Researcher: What are we working with, and how does the starting design sit?

Modeller: The target is a glutaredoxin family protein from Candidatus Binatus sp., one of a family of small redox proteins. The sequence may be one domain of it.

Target sequence: MEVVIYTNTGCSACHQAKEFLTQHNVSFVEKSIAKDPSLINELASMGFRAVPVIRVGDETMLGFSAVKLRRMLGL

The binder is a nanobody of 117 residues, numbered sequentially along the chain shown.

Starting design: QVQLQESGGGLVQAGGSLRLSCKASGIILSLLYVTWYRQAPGKERELVALISPEGIILTVDSVKGRFTISRDNVQNTVYLEMNNLKPEDTAVYYCNAFDSVTRRYYWGQGTQVTVSS

Computed backbone of the complex, before any changes:
């Protein structure tokens, strides 16, 4: 199951999401807008204009909710 | 040869407004991903707002509804209009332009914004 998180710098919710994934031993790929601003195009194609965006397989969420992320991961 | 110059910073009372400008020479900003960052002392630099060549805008939640990024293609300038300023907005504001074809970043020198209570 592929987990991807879209982030930027100075994003506390992004830090919380990454910390949650690490604490639950979930491998993930980080896509940082600060490192590649063109990633905004991927966000827009998914209908989002903010970070974090977390994708688990085919499911996405905007922002960080521990309850929702547990459900998406089957934890 | 490429230069980005920020201007429009200064000292302002809480609740006030400023408009920052990022004027470019040697590149065409409408072809680039232009971002305003800010950095307060002792804090990491954070993204504030971004405008893509296509006009897609991202604005962080902490300034949403108060700050507006815009572009003037004739003047080759990107603006950050800041309204209802708060002391926590105090920082050096930087303009960054990213060329996704060459993967090059261009930075301005920064402009200080200080919001007094």
């Amino acid at each position: 199951m592929e987990v991807v998180i879209y982030t930027n710098t100075g994003c506390s919710a992004c830090h919380q999401a990454k910390e949650f994934l690490t604490q639950h031993n979930v491998s993930f790929v980080e896509k940082s807008i600060a490192k590649d601003p063109s990633l905004i195009n991927e966000l827009a194609s998914m209908g989002f204009r903010a970070v974090p965006v977390i994708r688990v397989g085919d499911e996405t969420m905007l922002g960080f909710s521990a309850v929702k992320l547990r459900r998406m991961l089957g934890l | 040869q490429v230069q980005l110059q920020e201007s429009g910073g200064g000292l302002v009372q809480a609740g006030g407004s400023l408009r920052l400008s990022c004027k470019a020479s040697g590149i065409i900003l409408s072809l680039l991903y232009v971002t305003w960052y800010r950095q307060a002392p002792g804090k990491e630099r954070e993204l504030v707002a971004l405008i893509s060549p296509e006009g897609i805008i991202l604005t962080v939640d902490s300034v949403k509804g108060r700050f507006t990024i815009s572009r003037d293609n004739v003047q080759n300038t990107v603006y950050l209009e800041m309204n209802n300023l708060k002391p926590e907005d105090t920082a050096v504001y930087y303009c960054n332009a990213f060329d996704s074809v060459t993967r090059r970043y261009y930075w301005g020198q920064g402009t200080q914004v200080t919001v007094s209570s």

The model gives this design no pose it can trust, so I can't say which binder residue meets which target residue. Everything here about structure or binding is a structure prediction model's reasonable guess, and none of it has been measured.

Researcher: Take L58 in CDR2. How does L58F change affinity for the target?

Modeller: It probably leaves it unchanged, so the starting design remains the incumbent. The swap trades a branched aliphatic side chain for a larger, flat aromatic one. Both are nonpolar, which may be why little changes, but neither has a reliable placement to check that against.

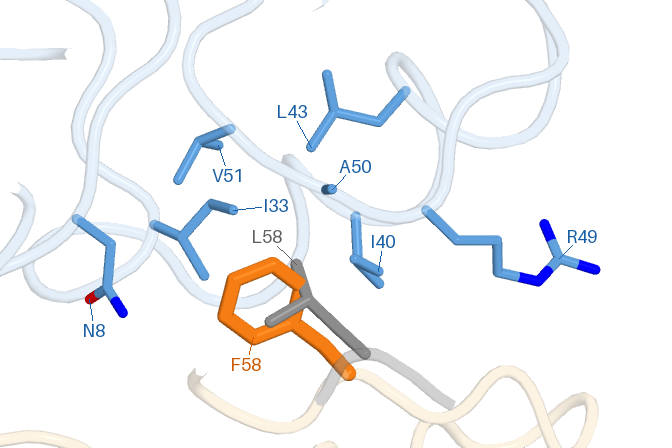
L58F, with the old side chain in gray, the new one in orange and target residues including I33, I40 and R49 in blue. Here and below, any dashes link polar atoms that lie close in one sampled model; only those that persist from model to model count as bonds in the text.

Researcher: The next candidate pairs Y33Q in CDR1 with I56M in CDR2. Up, down or flat?

Modeller: Down, by the prediction, and the incumbent stays. Y33Q removes an aromatic ring and leaves a polar amide; I56M replaces a branched side chain with a longer, more flexible one. The two arrive together, so neither can be blamed alone, and without a dependable pose the contacts explain nothing.

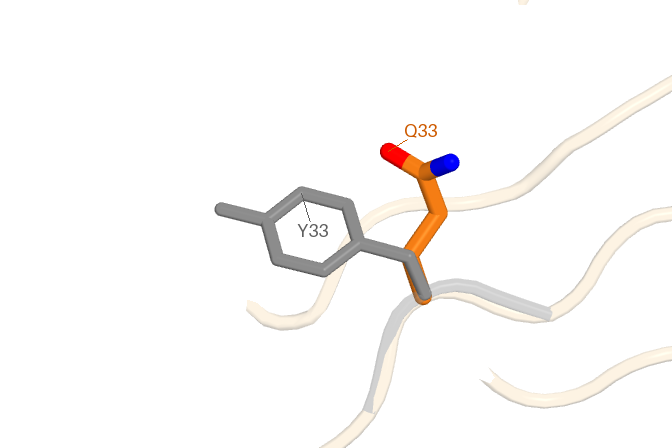
Y33Q from the paired candidate, with the old binder laid onto the new pose and no target residue close enough to be drawn.

Researcher: Does the L50T variant, also in CDR2, hold on to the target more tightly?

Modeller: Seemingly not; its predicted grip loosens, and the swap is dropped. Threonine is smaller than leucine and carries a hydroxyl. Losing nonpolar bulk is a plausible cause, though no trusted contact is available to confirm it.

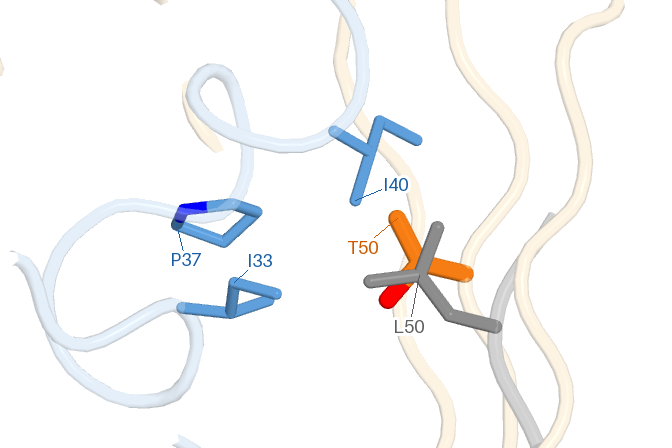
L50T beside target residues I33, P37 and I40.

Researcher: Back to CDR1. How does Y33W alone change affinity?

Modeller: It probably lowers it, so the incumbent is unchanged. Tryptophan keeps an aromatic side chain but is bulkier and lacks tyrosine's hydroxyl. Either difference could matter; with no confident pose before or after, the model doesn't show which.

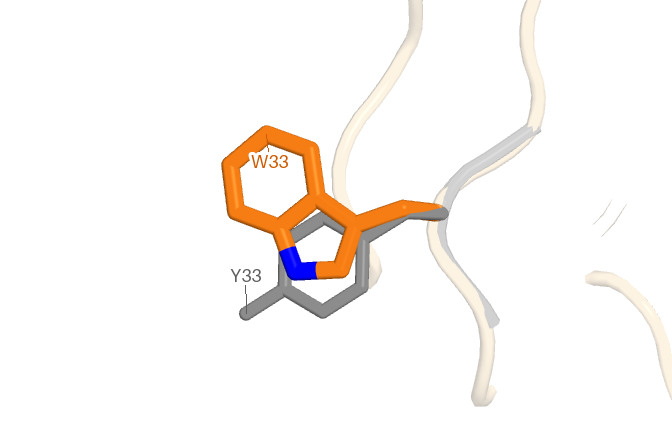
Y33W, with the old binder laid onto the new pose and no target residue close enough to be drawn.

Researcher: And Y33H: up, down or flat?

Modeller: Flat, as modelled, and it isn't carried forward. Histidine is smaller than tyrosine, yet still aromatic and partly polar. That resemblance may explain the similar result, but the contacts are too uncertain to say.

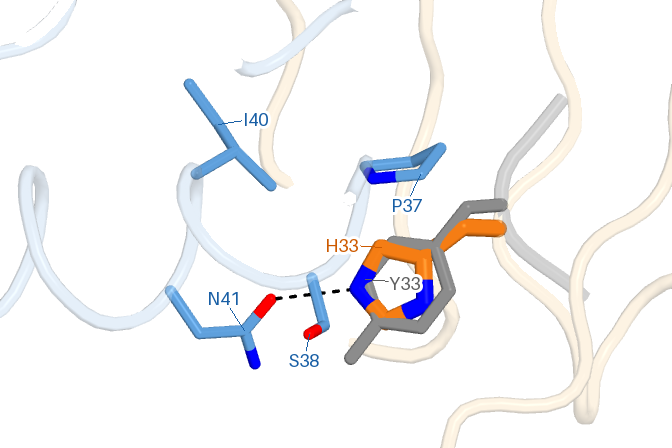
Y33H beside target residues P37, S38, I40 and N41.

Researcher: Does L58G hold on more tightly?

Modeller: Seemingly not; the computed grip loosens, and the incumbent stays. Glycine has no side chain, so whatever nonpolar surface L58 offers is gone. That is the likely reason, although the pose is again too unsure to name a lost partner.

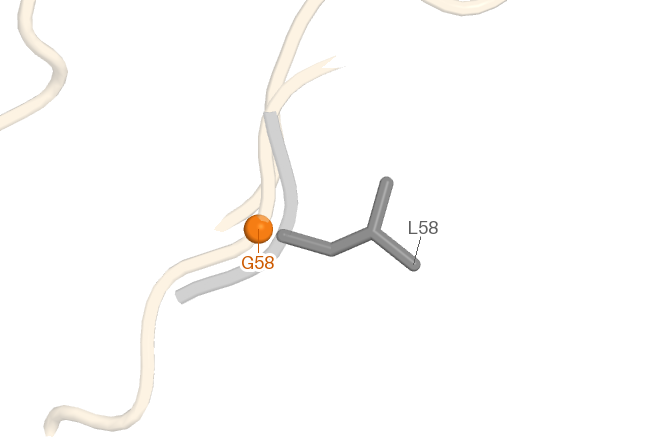
L58G, with the old binder laid onto the new pose and no target residue close enough to be drawn.

Researcher: Now CDR3. How does Y105H change affinity?

Modeller: It probably raises it, and this candidate becomes the incumbent. Y105 had no confident placement, but H105 does: its side chain hydrogen-bonds to the backbone of target K35 and rests against target P37. A compact ring that is both polar and aromatic seems to suit this spot, where it can do both jobs.

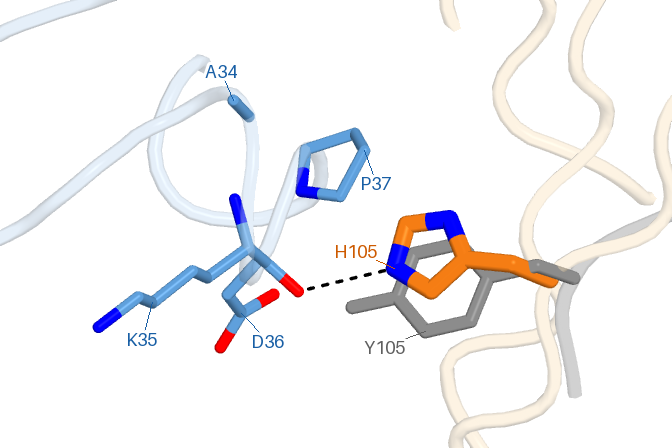
Y105H beside target residues A34, K35, D36 and P37.

Researcher: On that background, try Y33W together with F98P in CDR3. Up, down or flat?

Modeller: Down, and by a large predicted margin, so the incumbent holds. In the incumbent, Y33 lies against target P37, S38 and I40 and hydrogen-bonds to N41, while F98 covers D36 and P37. Neither replacement has a confident placement. Proline offers far less surface than phenylalanine, and tryptophan lacks the hydroxyl, but the pair can't be split into separate effects.

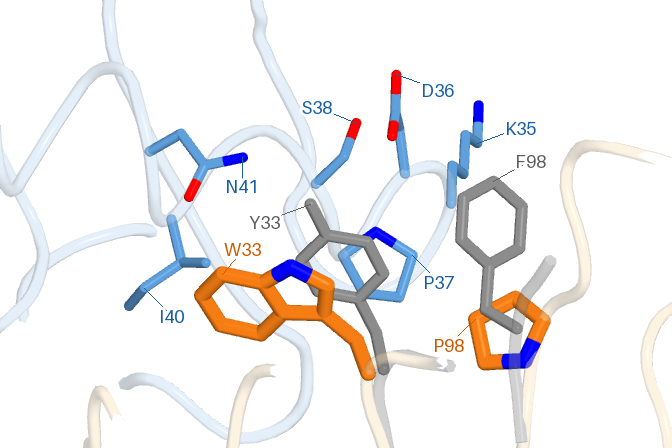
Y33W and F98P, laid onto the earlier design's pose, near target residues D36, P37, S38, I40 and N41.

Researcher: Does V34N, in CDR1, hold on to the target more tightly?

Modeller: Seemingly yes, by the model's estimate, and it becomes the incumbent. Position 34 has no steady target contact as either valine or asparagine, so any benefit is indirect. Around it, T35 now meets target P37, and Y37 hydrogen-bonds to the backbone of A34. E46 moves from G10 to T9, while L47 loses its packing on N8 and a backbone hydrogen bond with T9. With gains and losses mixed, the contacts don't settle the cause.

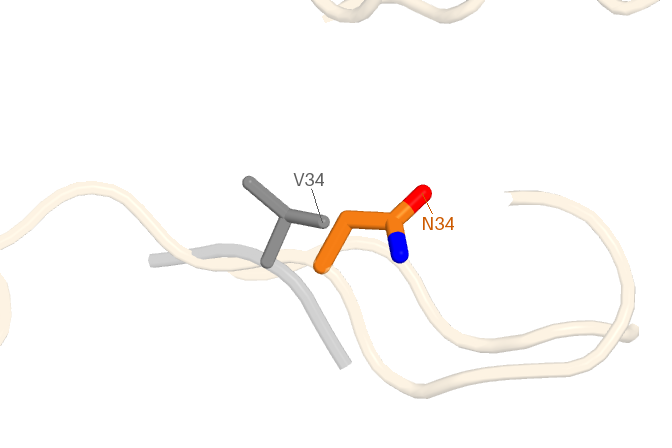
V34N, with no target residue close enough to be drawn.

Researcher: Return to CDR2 with L50R. How does it change affinity?

Modeller: It probably lowers it a great deal, and the swap is rejected. L50 sits against target I33, P37 and I40, a nonpolar patch. R50 makes no steady contact, and the whole pose differs. A charged side chain is likely a poor match for that patch.

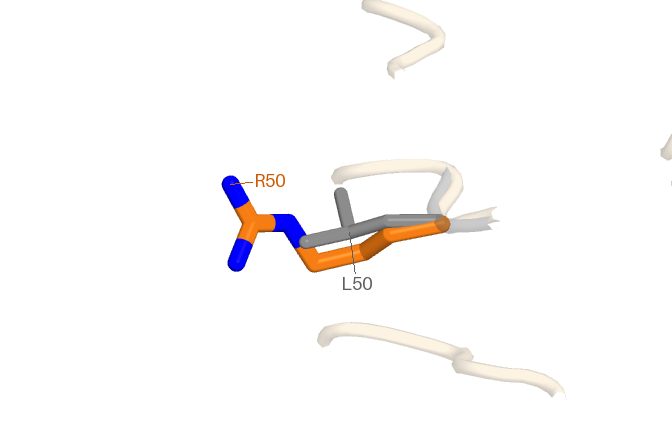
L50R, with the old binder laid onto the new pose and no target residue close enough to be drawn.

Researcher: What about Y33R: up, down or flat?

Modeller: Down, again by a large computed margin; the incumbent stays. Y33's packing on target P37, S38 and I40 and its hydrogen bond to N41 have no confident replacement. Arginine is long and polar, but it brings a charge and no aromatic ring, which probably costs it here.

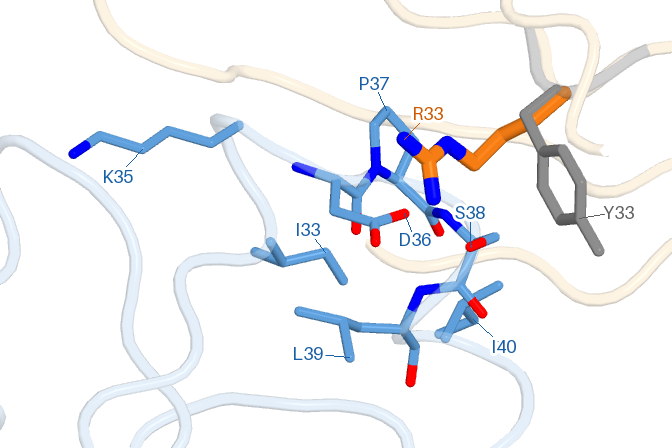
Y33R, laid onto the earlier design's pose, near target residues I33, D36, P37, S38 and I40.

Researcher: Does L50H hold on more tightly?

Modeller: Seemingly not; its grip is expected to loosen greatly, so L50 is kept. The leucine's contacts with target I33, P37 and I40 give way to a histidine with no reliable placement. A ring alone isn't enough here; its polarity is the probable problem beside such nonpolar neighbours.

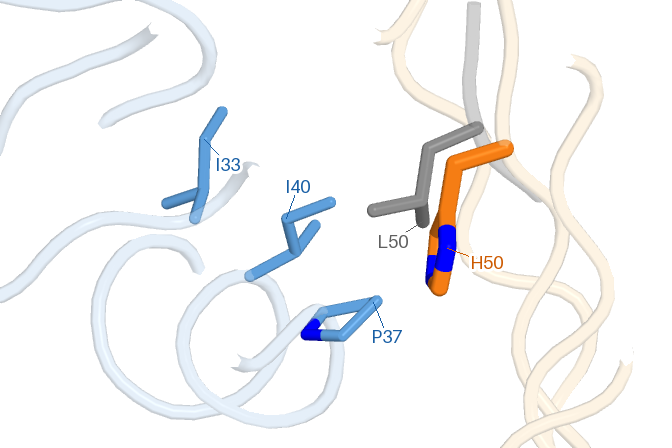
L50H beside target residues I33, P37 and I40.

Researcher: How does Y33N change affinity?

Modeller: It probably lowers it sharply, and the incumbent is unchanged. Asparagine can form hydrogen bonds, but it is much smaller than tyrosine and has no ring to cover target P37, S38 and I40. The model finds no confident pose for N33, so the lost bulk is an inference.

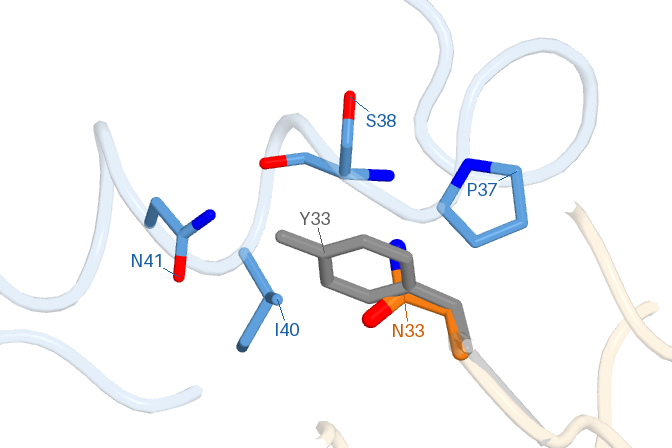
Y33N, laid onto the earlier design's pose, near target residues P37, S38, I40 and N41.

Researcher: Position 105 again, this time H105E. Up, down or flat?

Modeller: Down, steeply, in the prediction; H105 stays in the incumbent. Its side-chain hydrogen bond to the backbone of target K35 and its packing on P37 both vanish, and E105 makes no steady contact. Glutamate has no ring and brings a negative charge close to target D36, a likely source of repulsion.

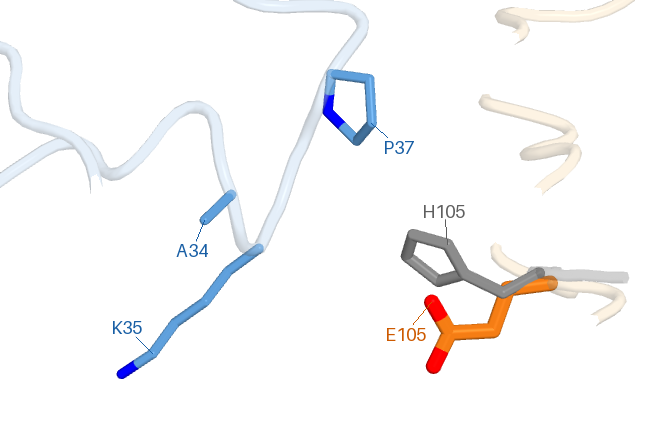
H105E beside target residues A34, K35 and P37.

Researcher: Does L58V hold on to the target more tightly?

Modeller: Seemingly not; the modelled grip loosens by a wide margin, and the swap is dropped. L58 packs on target I40 and R49, whereas V58 has no confident placement. Valine is nonpolar too, so its shorter reach is the likelier weakness.

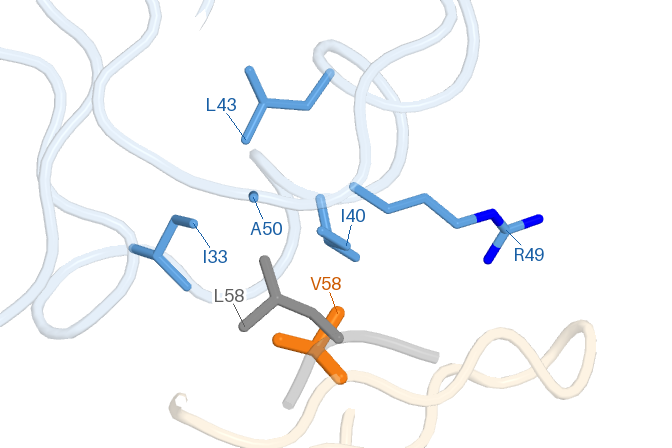
L58V beside target residues I33, I40, L43, R49 and A50.

Researcher: Then a longer side chain at that position, L58K. How does it change affinity?

Modeller: It probably lowers it, so the incumbent remains. K58 loses the leucine's packing on target I40 and R49, finds no steady partner, and the pose shifts. Lysine has the length but also a positive charge, which is unlikely to be welcome beside R49.

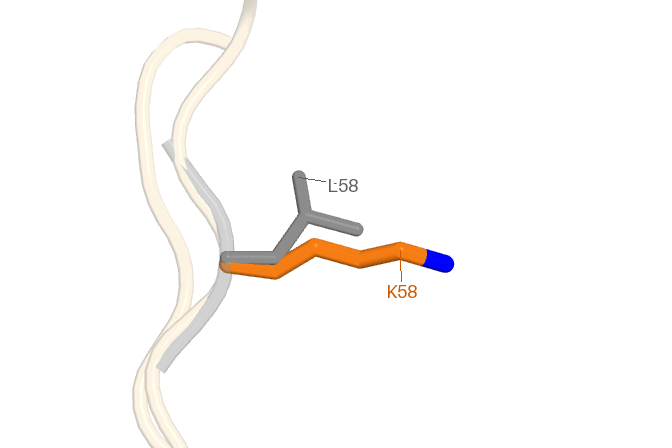
L58K, with the old binder laid onto the new pose and no target residue close enough to be drawn.

Researcher: And Y33V: up, down or flat?

Modeller: Down, as predicted, and it isn't adopted. V33 still touches target P37 and S38, but the packing on I40 and the hydrogen bond to N41 are gone. Nearby, R45 loses its backbone hydrogen bond to T9, while E44 gains packing on that residue. Valine's smaller, wholly nonpolar side chain probably can't do all that tyrosine does.

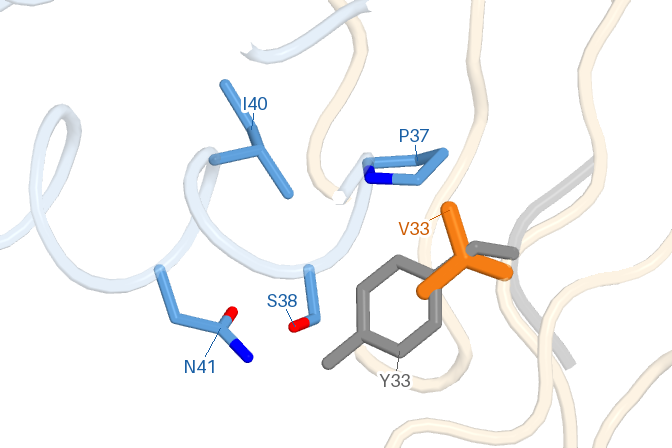
Y33V beside target residues P37, S38, I40 and N41.

Researcher: Does L58I hold on more tightly?

Modeller: Seemingly not; its grip is predicted to loosen greatly, and L58 is retained. That is surprising from the contacts alone: I58 keeps target I40 and R49 and adds I33, while L50 gives up I33. Isoleucine matches leucine in size and polarity but branches differently. The contacts don't account for so large a drop.

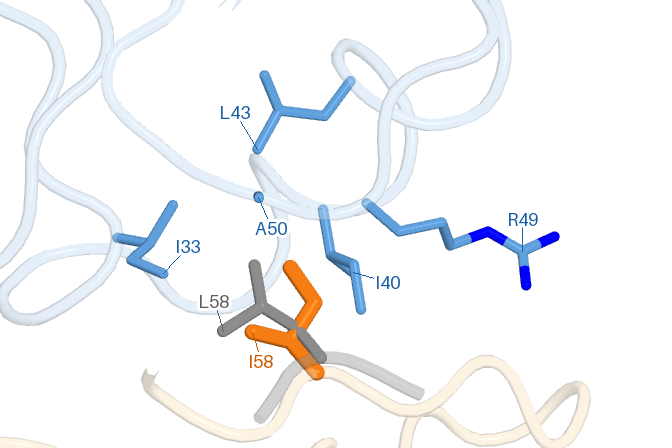
L58I beside target residues I33, I40, L43, R49 and A50.

Researcher: One more pair: L32K in CDR1 with R103K in CDR3. How does it change affinity?

Modeller: It probably raises it, and the pair becomes the incumbent. Position 32 has no steady target contact before or after. At 103, lysine keeps the salt bridge to target D36 that arginine made, as expected when one positive charge replaces another. The contacts don't show where the gain comes from, and neither swap can claim it alone.

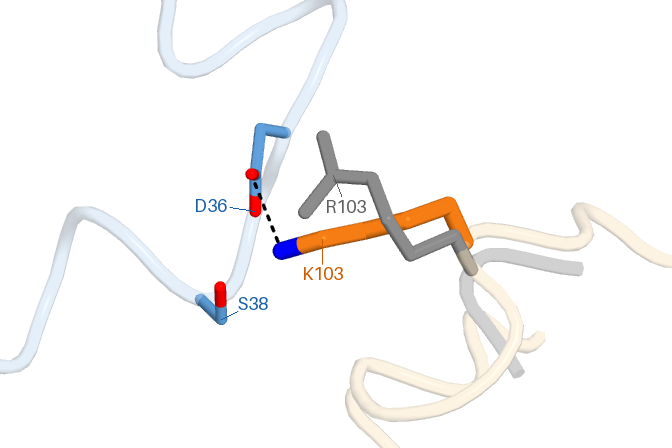
R103K from the paired candidate, beside target residues D36 and S38.

Researcher: So which design finishes as the best, and what does its interface look like?

Modeller: That last candidate does. It carries Y105H, V34N, L32K and R103K, and is predicted to bind far better than the starting design. Its modelled interface is now confident, though whether it really binds is unknown.

Final design: QVQLQESGGGLVQAGGSLRLSCKASGIILSLKYNTWYRQAPGKERELVALISPEGIILTVDSVKGRFTISRDNVQNTVYLEMNNLKPEDTAVYYCNAFDSVTKRHYWGQGTQVTVSS

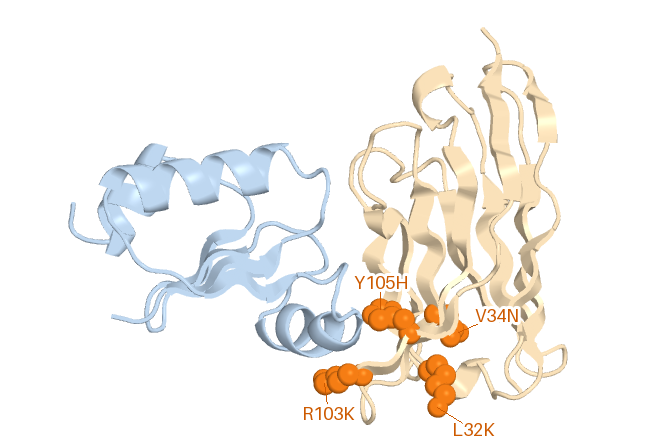
The whole final complex, with the target in pale blue, the binder in pale orange and the side chains that differ from the start as orange spheres.

Researcher: What does this target want from a binder?

Modeller: Above all, the predictions favor a nonpolar CDR2 against the target's I33, P37 and I40. Position 50 calls for leucine: threonine, arginine and histidine all fare worse. Position 58 also favors leucine. Glycine, valine, lysine and even isoleucine lose ground, so being nonpolar isn't sufficient. Phenylalanine looks neutral there, but only in the starting design, where the pose is unclear. I56 packs on target I40, A44 and R49, and is worth keeping, though its one swap came paired with Y33Q.

In CDR1, position 33 favors tyrosine, which combines a ring against P37, S38 and I40 with a hydrogen bond to N41. Arginine, asparagine and valine all do worse alone, as does tryptophan in the starting design. Histidine is flat there, and untested in the later ones. Asparagine at 34 helps without touching the target, a reminder that useful positions needn't be contacts.

In CDR3, histidine suits 105, reaching the backbone of K35 and packing on P37; avoid glutamate. Keep a positive charge at 103 to pair with D36. F98 covers D36 and P37, but its only swap came with Y33W, so its importance is less certain.

The framework contributes too: Y37 and L47 meet the stretch around I33 and A34, while R45, E46 and L47 reach N8 and T9. Those positions were never swapped, so the sensible default is to leave them alone. Overall, avoid placing charge against the nonpolar patch or trimming the side chains that cover it.